# Side-chain replacements in a nanobody directed at Coenzyme PQQ synthesis D

A phenylalanine at the end of a helix was the only aromatic residue in the site studied on Coenzyme PQQ synthesis D from Alphaproteobacteria. The rest of the site combined aliphatic, polar and charged side chains. All structures and effects described here were computed by a predictive model, and real binding may differ.

Target sequence: MSETAQAPGQGVGQGSGIVPRLPRGVRLKFDETRGQWLLLAPERLVKVDDIAVAILKRCDGVATIEAIVEDLAATFAADRAQIDADVRRLLNELAAKRMVDL

Starting nanobody (VHH): QVQLQESGGGLVQAGGSLRLSCAASGTISALNRMGWYRQAPGKERELVASIVSKNYTNYADSVKGRFTISRDNAKNTVYLQMNSLKPEDTAVYYCAVKKSFLTSTDDDYNYWGQGTQVTVSS

The predicted pose of the binder on its target:
Amino acid sequence: MSETAQAPGQGVGQGSGIVPRLPRGVRLKFDETRGQWLLLAPERLVKVDDIAVAILKRCDGVATIEAIVEDLAATFAADRAQIDADVRRLLNELAAKRMVDL
Amino acid sequence: QVQLQESGGGLVQAGGSLRLSCAASGTISALNRMGWYRQAPGKERELVASIVSKNYTNYADSVKGRFTISRDNAKNTVYLQMNSLKPEDTAVYYCAVKKSFLTSTDDDYNYWGQGTQVTVSS
């Protein structure tokens, strides 16, 4: 009959969807000398294009993937389902590299 | 797997216009960047124009105001309208589609077409 300590109200339920974020120590940086964007992590670095940057700047630990997709679909004037597929593909690739938390 | 087929190249007098088309076979995502590059003899291949969407285009300085890139996602086709052509625009024009949002060397990151010749005579 032990009561477990309640978790902070940080959970993301099914109804809210996945809320992506950059892990601690992972950040975007524009390399002015080479004119390119980098996604930096403690043990690796990945070059990213400006579309990846647009997606990753919205990964703030608050917006759901659905909200990010709606905003990007409006920004690019493109079909939401296609944007959703592109966003999920990028985020899954980076999550596999431990450069995005899903 | 994406295959790209360019068309619309040819010989044209200076001041004239051409419209290049590039049809893609296979699936291309709405956010995959498509573009046109060109290579003149003895020179490195250079970006001419790229597009993600109507509101998200980029042009080389040498073609701004003269060339317009557009994209038709229903037809999987990218277009380059080239107006006010100059002899220095003479080159082989290549269509390209970026494979991924993660970048590396150009050769690793794009599907490429075979190229179409544009020749501008004075």
């Amino acid at each position: 009959m032990s009561e477990t300590a309640q978790a902070p109200g940080q959970g993301v339920g099914q109804g809210s969807g996945i809320v992506p974020r950059l892990p601690r120590g992972v950040r975007l940086k524009f390399d002015e000398t080479r004119g390119q964007w980098l996604l930096l992590a403690p043990e690796r670095l990945v070059k990213v294009d400006d579309i990846a940057v647009a997606i990753l700047k919205r990964c703030d630990g608050v917006a759901t993937i659905e909200a990010i997709v709606e905003d990007l679909a409006a920004t690019f004037a493109a079909d939401r389902a296609q944007i959703d597929a592109d966003v999920r593909r990028l985020l899954n690739e980076l999550a596999a590299k431990r450069m995005v938390d899903l | 797997q994406v295959q790209l087929q360019e068309s619309g190249g040819g010989l044209v007098q200076a001041g004239g216009s051409l419209r290049l088309s590039c049809a893609a076979s296979g699936t291309i995502s709405a956010l995959n960047r498509m573009g046109w590059y060109r290579q003149a003899p003895g020179k490195e291949r250079e970006l001419v124009a790229s597009i993600v969407s109507k509101n998200y285009t980029n042009y080389a300085d040498s073609v701004k105001g003269r060339f317009t890139i557009s994209r038709d996602n229903a037809k999987n086709t990218v277009y380059l309208q080239m107006n006010s052509l100059k002899p220095e625009d003479t080159a082989v024009y290549y269509c390209a589609v970026k494979k991924s949002f993660l970048t590396s060397t150009d050769d690793d990151y794009n599907y490429w077409g075979q190229g179409t010749q544009v020749t501008v005579s004075s």

Residues are numbered sequentially along each chain, not by an antibody scheme. The nanobody initially met target D86 through CDR1, target F76 largely through CDR2, and the backbone of target K47 and D49 through CDR3. Each step made one replacement in the baseline, the best design up to that point.

## S53->K

Predicted binding was much weaker with S53->K in CDR2. The serine had packed against target F76 and hydrogen-bonded to its backbone, whereas the lysine variant could not be placed reliably. A long, charged side chain probably did not fit there.

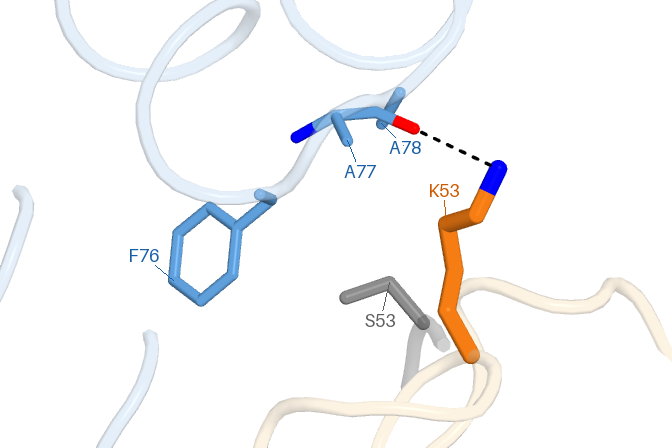
S53->K beside target F76, A77 and A78, with the old side chain in gray, the new one in orange and target residues in blue. Only one of the repeated predictions is pictured each time, with dashes for its possible hydrogen bonds; the description keeps to bonds found in a majority of the models.

## S53->T

S53->T left predicted binding essentially unchanged. Threonine, which retains a hydroxyl, preserved both the hydrogen bond and the packing with target F76. The extra methyl seemed tolerated, but serine stayed in the baseline.

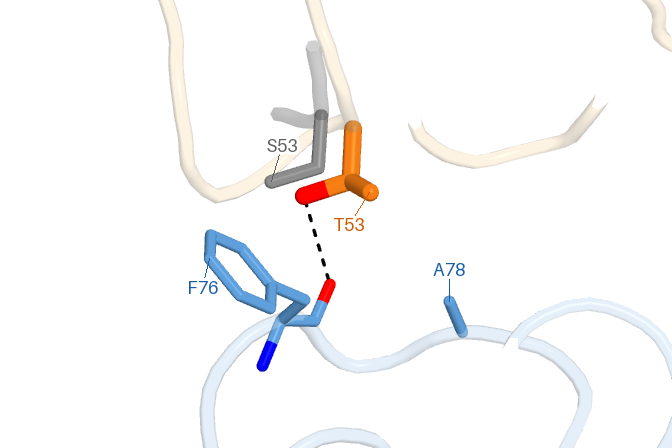
S53->T with target F76 and A78.

## S53->G

With S53->G, predicted binding became stronger. Glycine gave up the serine's hydrogen bond and only grazed target F76 and A78, while nanobody A30 lost its backbone bond to target D86. However, nanobody K54 gained a backbone-to-backbone hydrogen bond with F76, and nanobody N55 packed against that residue. Removing the side chain may have let the loop settle closer. G53 entered the baseline.

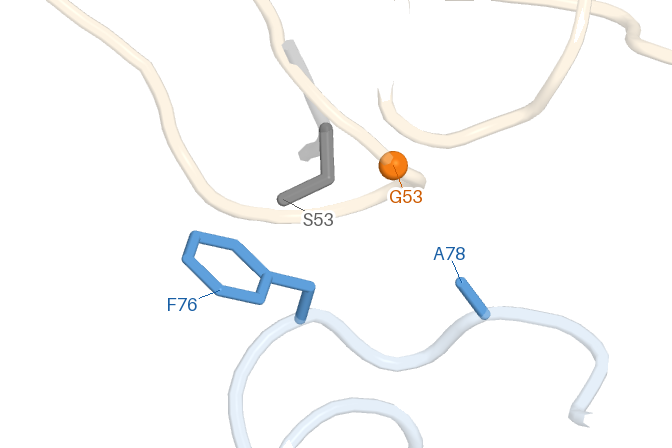
S53->G with target F76 and A78.

## F101->L

F101->L in CDR3 made little difference to predicted binding. Leucine kept the backbone bond to target D49 and the packing against target I51, A52 and L90, but no longer reached target D86. A new salt bridge from nanobody R33 to D49 may have offset that loss. Phenylalanine was retained.

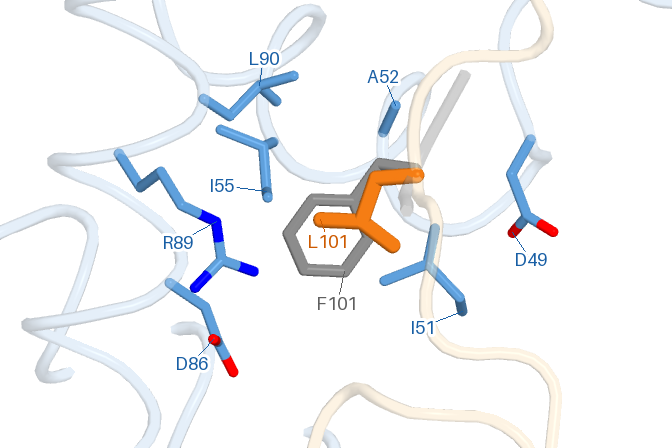
F101->L among target D49, I51, A52, I55, D86, R89 and L90.

## G53->L

G53->L made predicted binding much weaker. Where glycine had lightly brushed target F76 and A78, leucine left the complex without a dependable arrangement. Since both leucine and lysine fared poorly while smaller residues were accepted, size was the likely constraint.

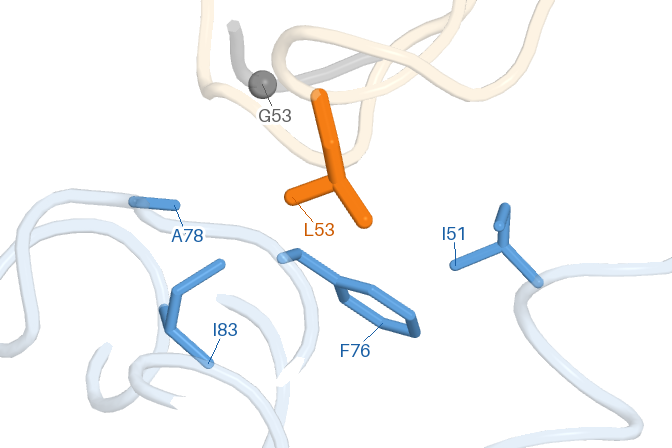
G53->L near target I51, F76, A78 and I83.

## N32->D

Predicted binding was much stronger after N32->D in CDR1. Asparagine had made only marginal contact with target D86; aspartate formed a salt bridge with target R89. Nanobody A30 also gained backbone hydrogen bonds to target Q82 and D86 and packed against target I83. These gains apparently outweighed any repulsion from the nearby D86, and D32 was carried forward.

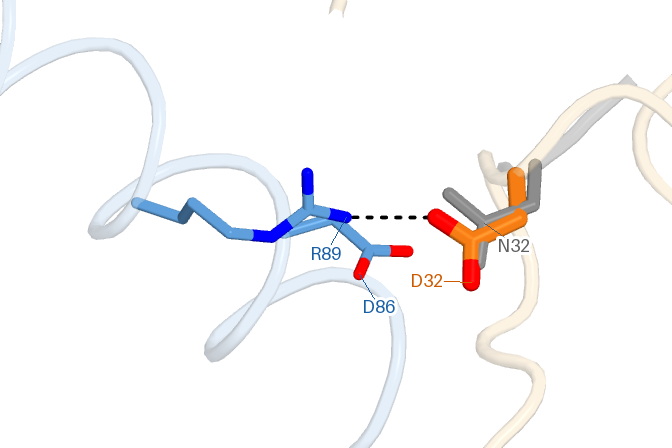
N32->D with target D86 and R89.

## S29->R

S29->R, also in CDR1, gave much weaker predicted binding. Serine had hydrogen-bonded to target D86 and the backbone of target Q82. Arginine packed on D86 and formed a salt bridge with it, but lay close to the like-charged target R89, and nanobody A30 lost the contacts it had just gained. The larger side chain probably unseated the loop.

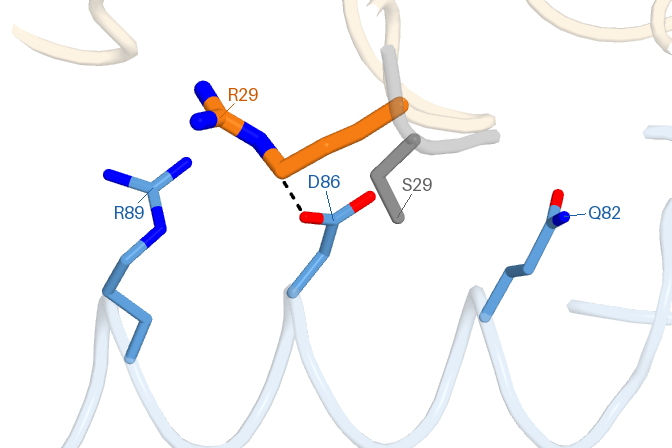
S29->R beside target Q82, D86 and R89.

## K98->L

For K98->L in CDR3, the prediction was much weaker binding. Lysine had formed a salt bridge with target D49, which leucine scarcely reached. A shorter, nonpolar side chain cannot balance a carboxylate, so the lost charge pair was the likely cause.

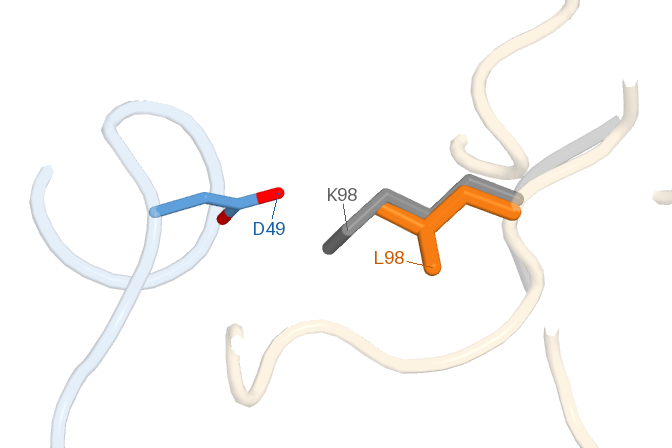
K98->L with target D49.

## F101->W

F101->W produced stronger predicted binding. Tryptophan kept the backbone bond to target D49 and the packing against target I51, A52, D86, R89 and L90, and added packing on D49. Neighbouring nanobody L102 also packed against L90, as it had in the starting design. Leucine had merely matched phenylalanine here, so the broader indole may have helped by covering more of this surface. W101 joined the baseline.

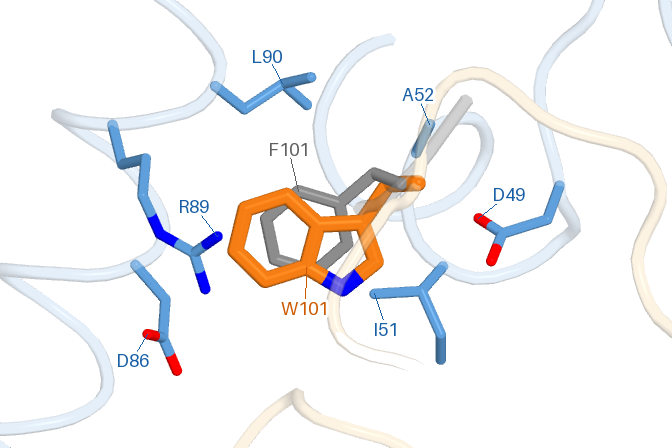
F101->W among target D49, I51, A52, D86, R89 and L90.

## R33->M

Predicted binding was far weaker with R33->M in CDR1. Arginine had made a salt bridge with target D50, and the methionine variant yielded no trustworthy placement. Methionine is long and flexible but uncharged, which suggested that the positive charge helped to orient the nanobody.

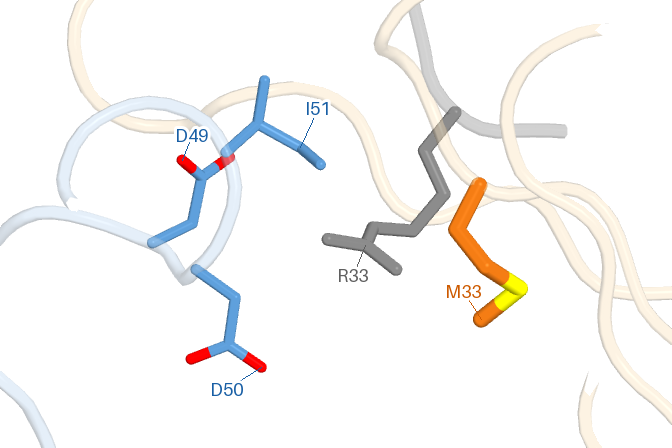
R33->M near target D49, D50 and I51.

## Y56->N

Y56->N in CDR2 led to weaker predicted binding. Tyrosine had hydrogen-bonded to target D50 and packed against D50, I51 and F76. Asparagine kept only the F76 contact, and nanobody A30 lost its backbone bond to target Q82. The small amide seemed unable to span both the nonpolar patch and the acid.

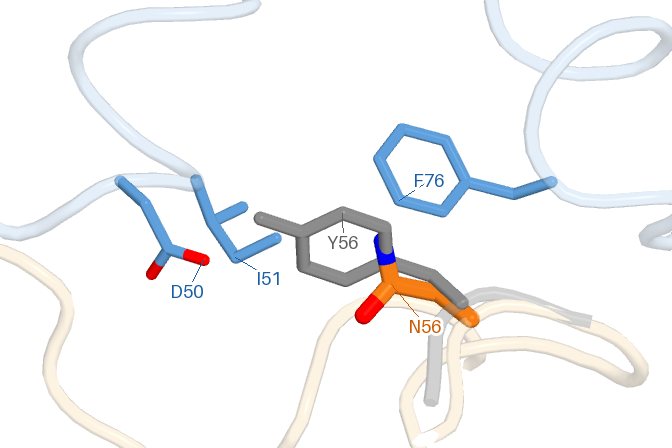
Y56->N with target D50, I51 and F76.

## S29->I

S29->I resulted in much weaker predicted binding. Isoleucine exchanged the serine's hydrogen bond to target D86 for packing alone. Nanobody A30 lost its backbone bond to target Q82 and its contact with target I83, and nanobody L31 lost its backbone bond to D86. As with arginine, a larger residue appeared to disturb the neighbouring loop.

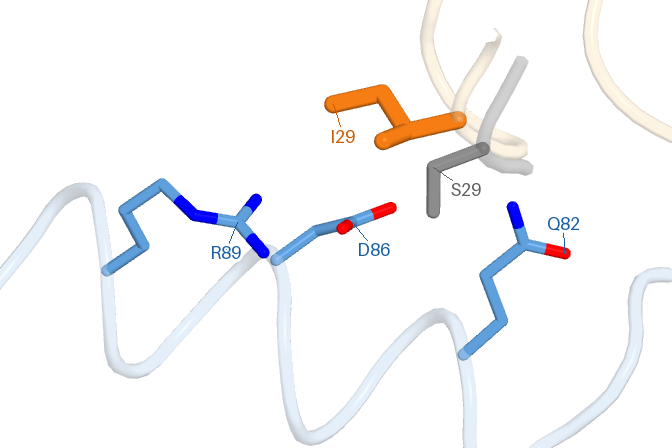
S29->I beside target Q82, D86 and R89.

## L31->Y

With L31->Y in CDR1, predicted binding was much weaker. Leucine had nestled against target I51, F76, I83 and D86, with its backbone bonded to D86. No convincing complex emerged for tyrosine, perhaps because its rigid ring and polar tip were ill suited to this largely nonpolar space.

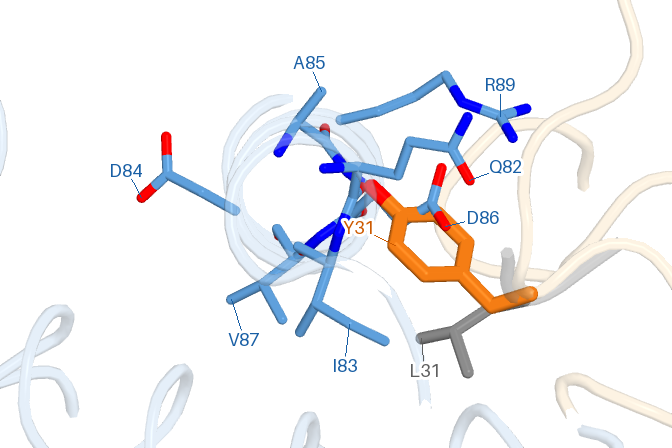
L31->Y laid onto the earlier design's pose, with target Q82, I83, D84, A85, D86, V87 and R89.

## K54->F

Predicted binding stayed about the same after K54->F in CDR2. Phenylalanine lost the lysine's packing against target A77 but preserved the backbone bond with target F76. The position seemed to contribute chiefly through its main chain, and lysine remained in the baseline.

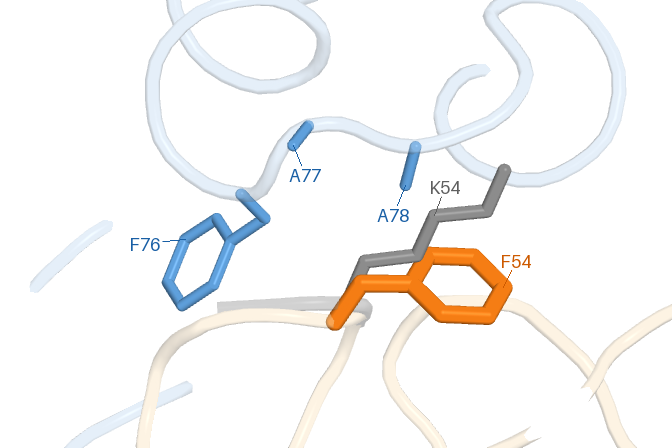
K54->F near target F76, A77 and A78.

## I28->F

I28->F in CDR1 made predicted binding weaker. Isoleucine had only skimmed target Q82, and phenylalanine made no persistent contact with the target. These contacts did not explain the decline.

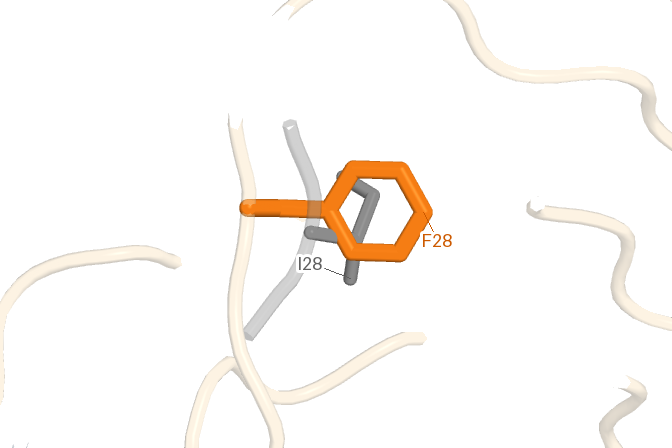
I28->F, with no target residue close enough to be drawn.

## N55->I

Weaker predicted binding followed N55->I in CDR2. Asparagine had hydrogen-bonded to the backbone of target T75 and packed against target F76, whereas isoleucine packed only on target A77. That nonpolar contact was probably a poor substitute for an amide able to pair with the target's backbone.

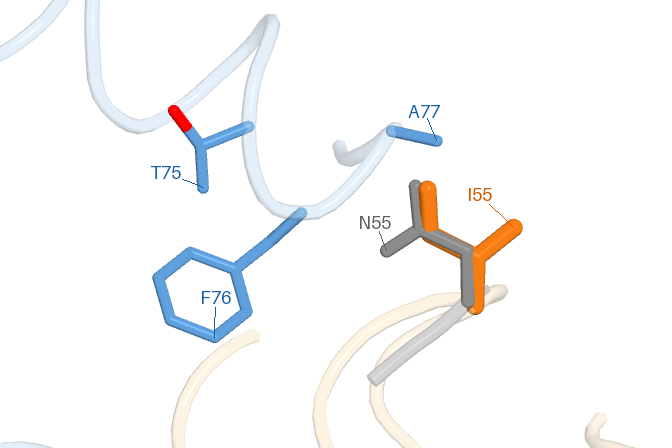
N55->I with target T75, F76 and A77.

## The final design and the target's preferences

The best design carried S53->G + N32->D + F101->W. Its predicted binding was much stronger than that of the starting nanobody, and its interface was modelled with confidence.

Final sequence: QVQLQESGGGLVQAGGSLRLSCAASGTISALDRMGWYRQAPGKERELVASIVGKNYTNYADSVKGRFTISRDNAKNTVYLQMNSLKPEDTAVYYCAVKKSWLTSTDDDYNYWGQGTQVTVSS

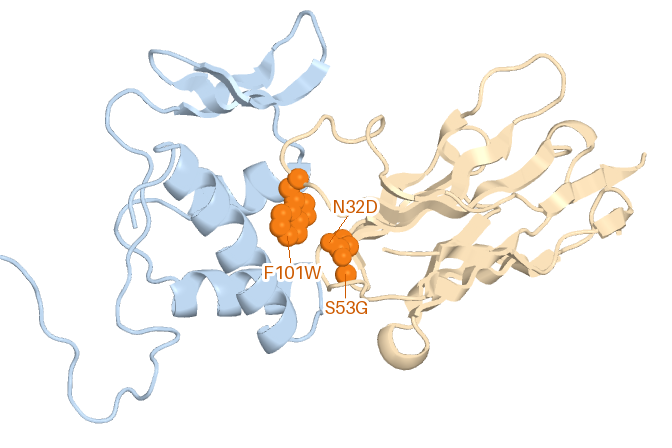
The whole final complex, with the target in pale blue, the nanobody in pale orange and side chains that differ from the start as orange spheres.

The predictions favored a nonpolar centre bordered by matched charges. Nanobody L31, V52 and Y56 covered target I51 and F76, with leucine preferred to tyrosine at 31 and tyrosine to asparagine at 56. In CDR3, tryptophan was the best residue tried at 101, while nanobody L102 covered target V46, L90 and L94. Around this centre, the target's D49 and D50 called for positive partners at nanobody positions 98 and 33, and its R89 for an acid at position 32.

Close approach of the loops also appeared to matter. The predictions favored glycine at nanobody position 53, a small hydroxyl-bearing serine at 29 facing target D86, and asparagine at 55 facing the backbone of target T75. Position 54 accepted either lysine or phenylalanine. The changes to avoid were bulky side chains at nanobody positions 29 and 53, larger aromatic rings at 28 and 31, and removal of the charges or hydrogen bonds supplied by 33, 55, 56 and 98.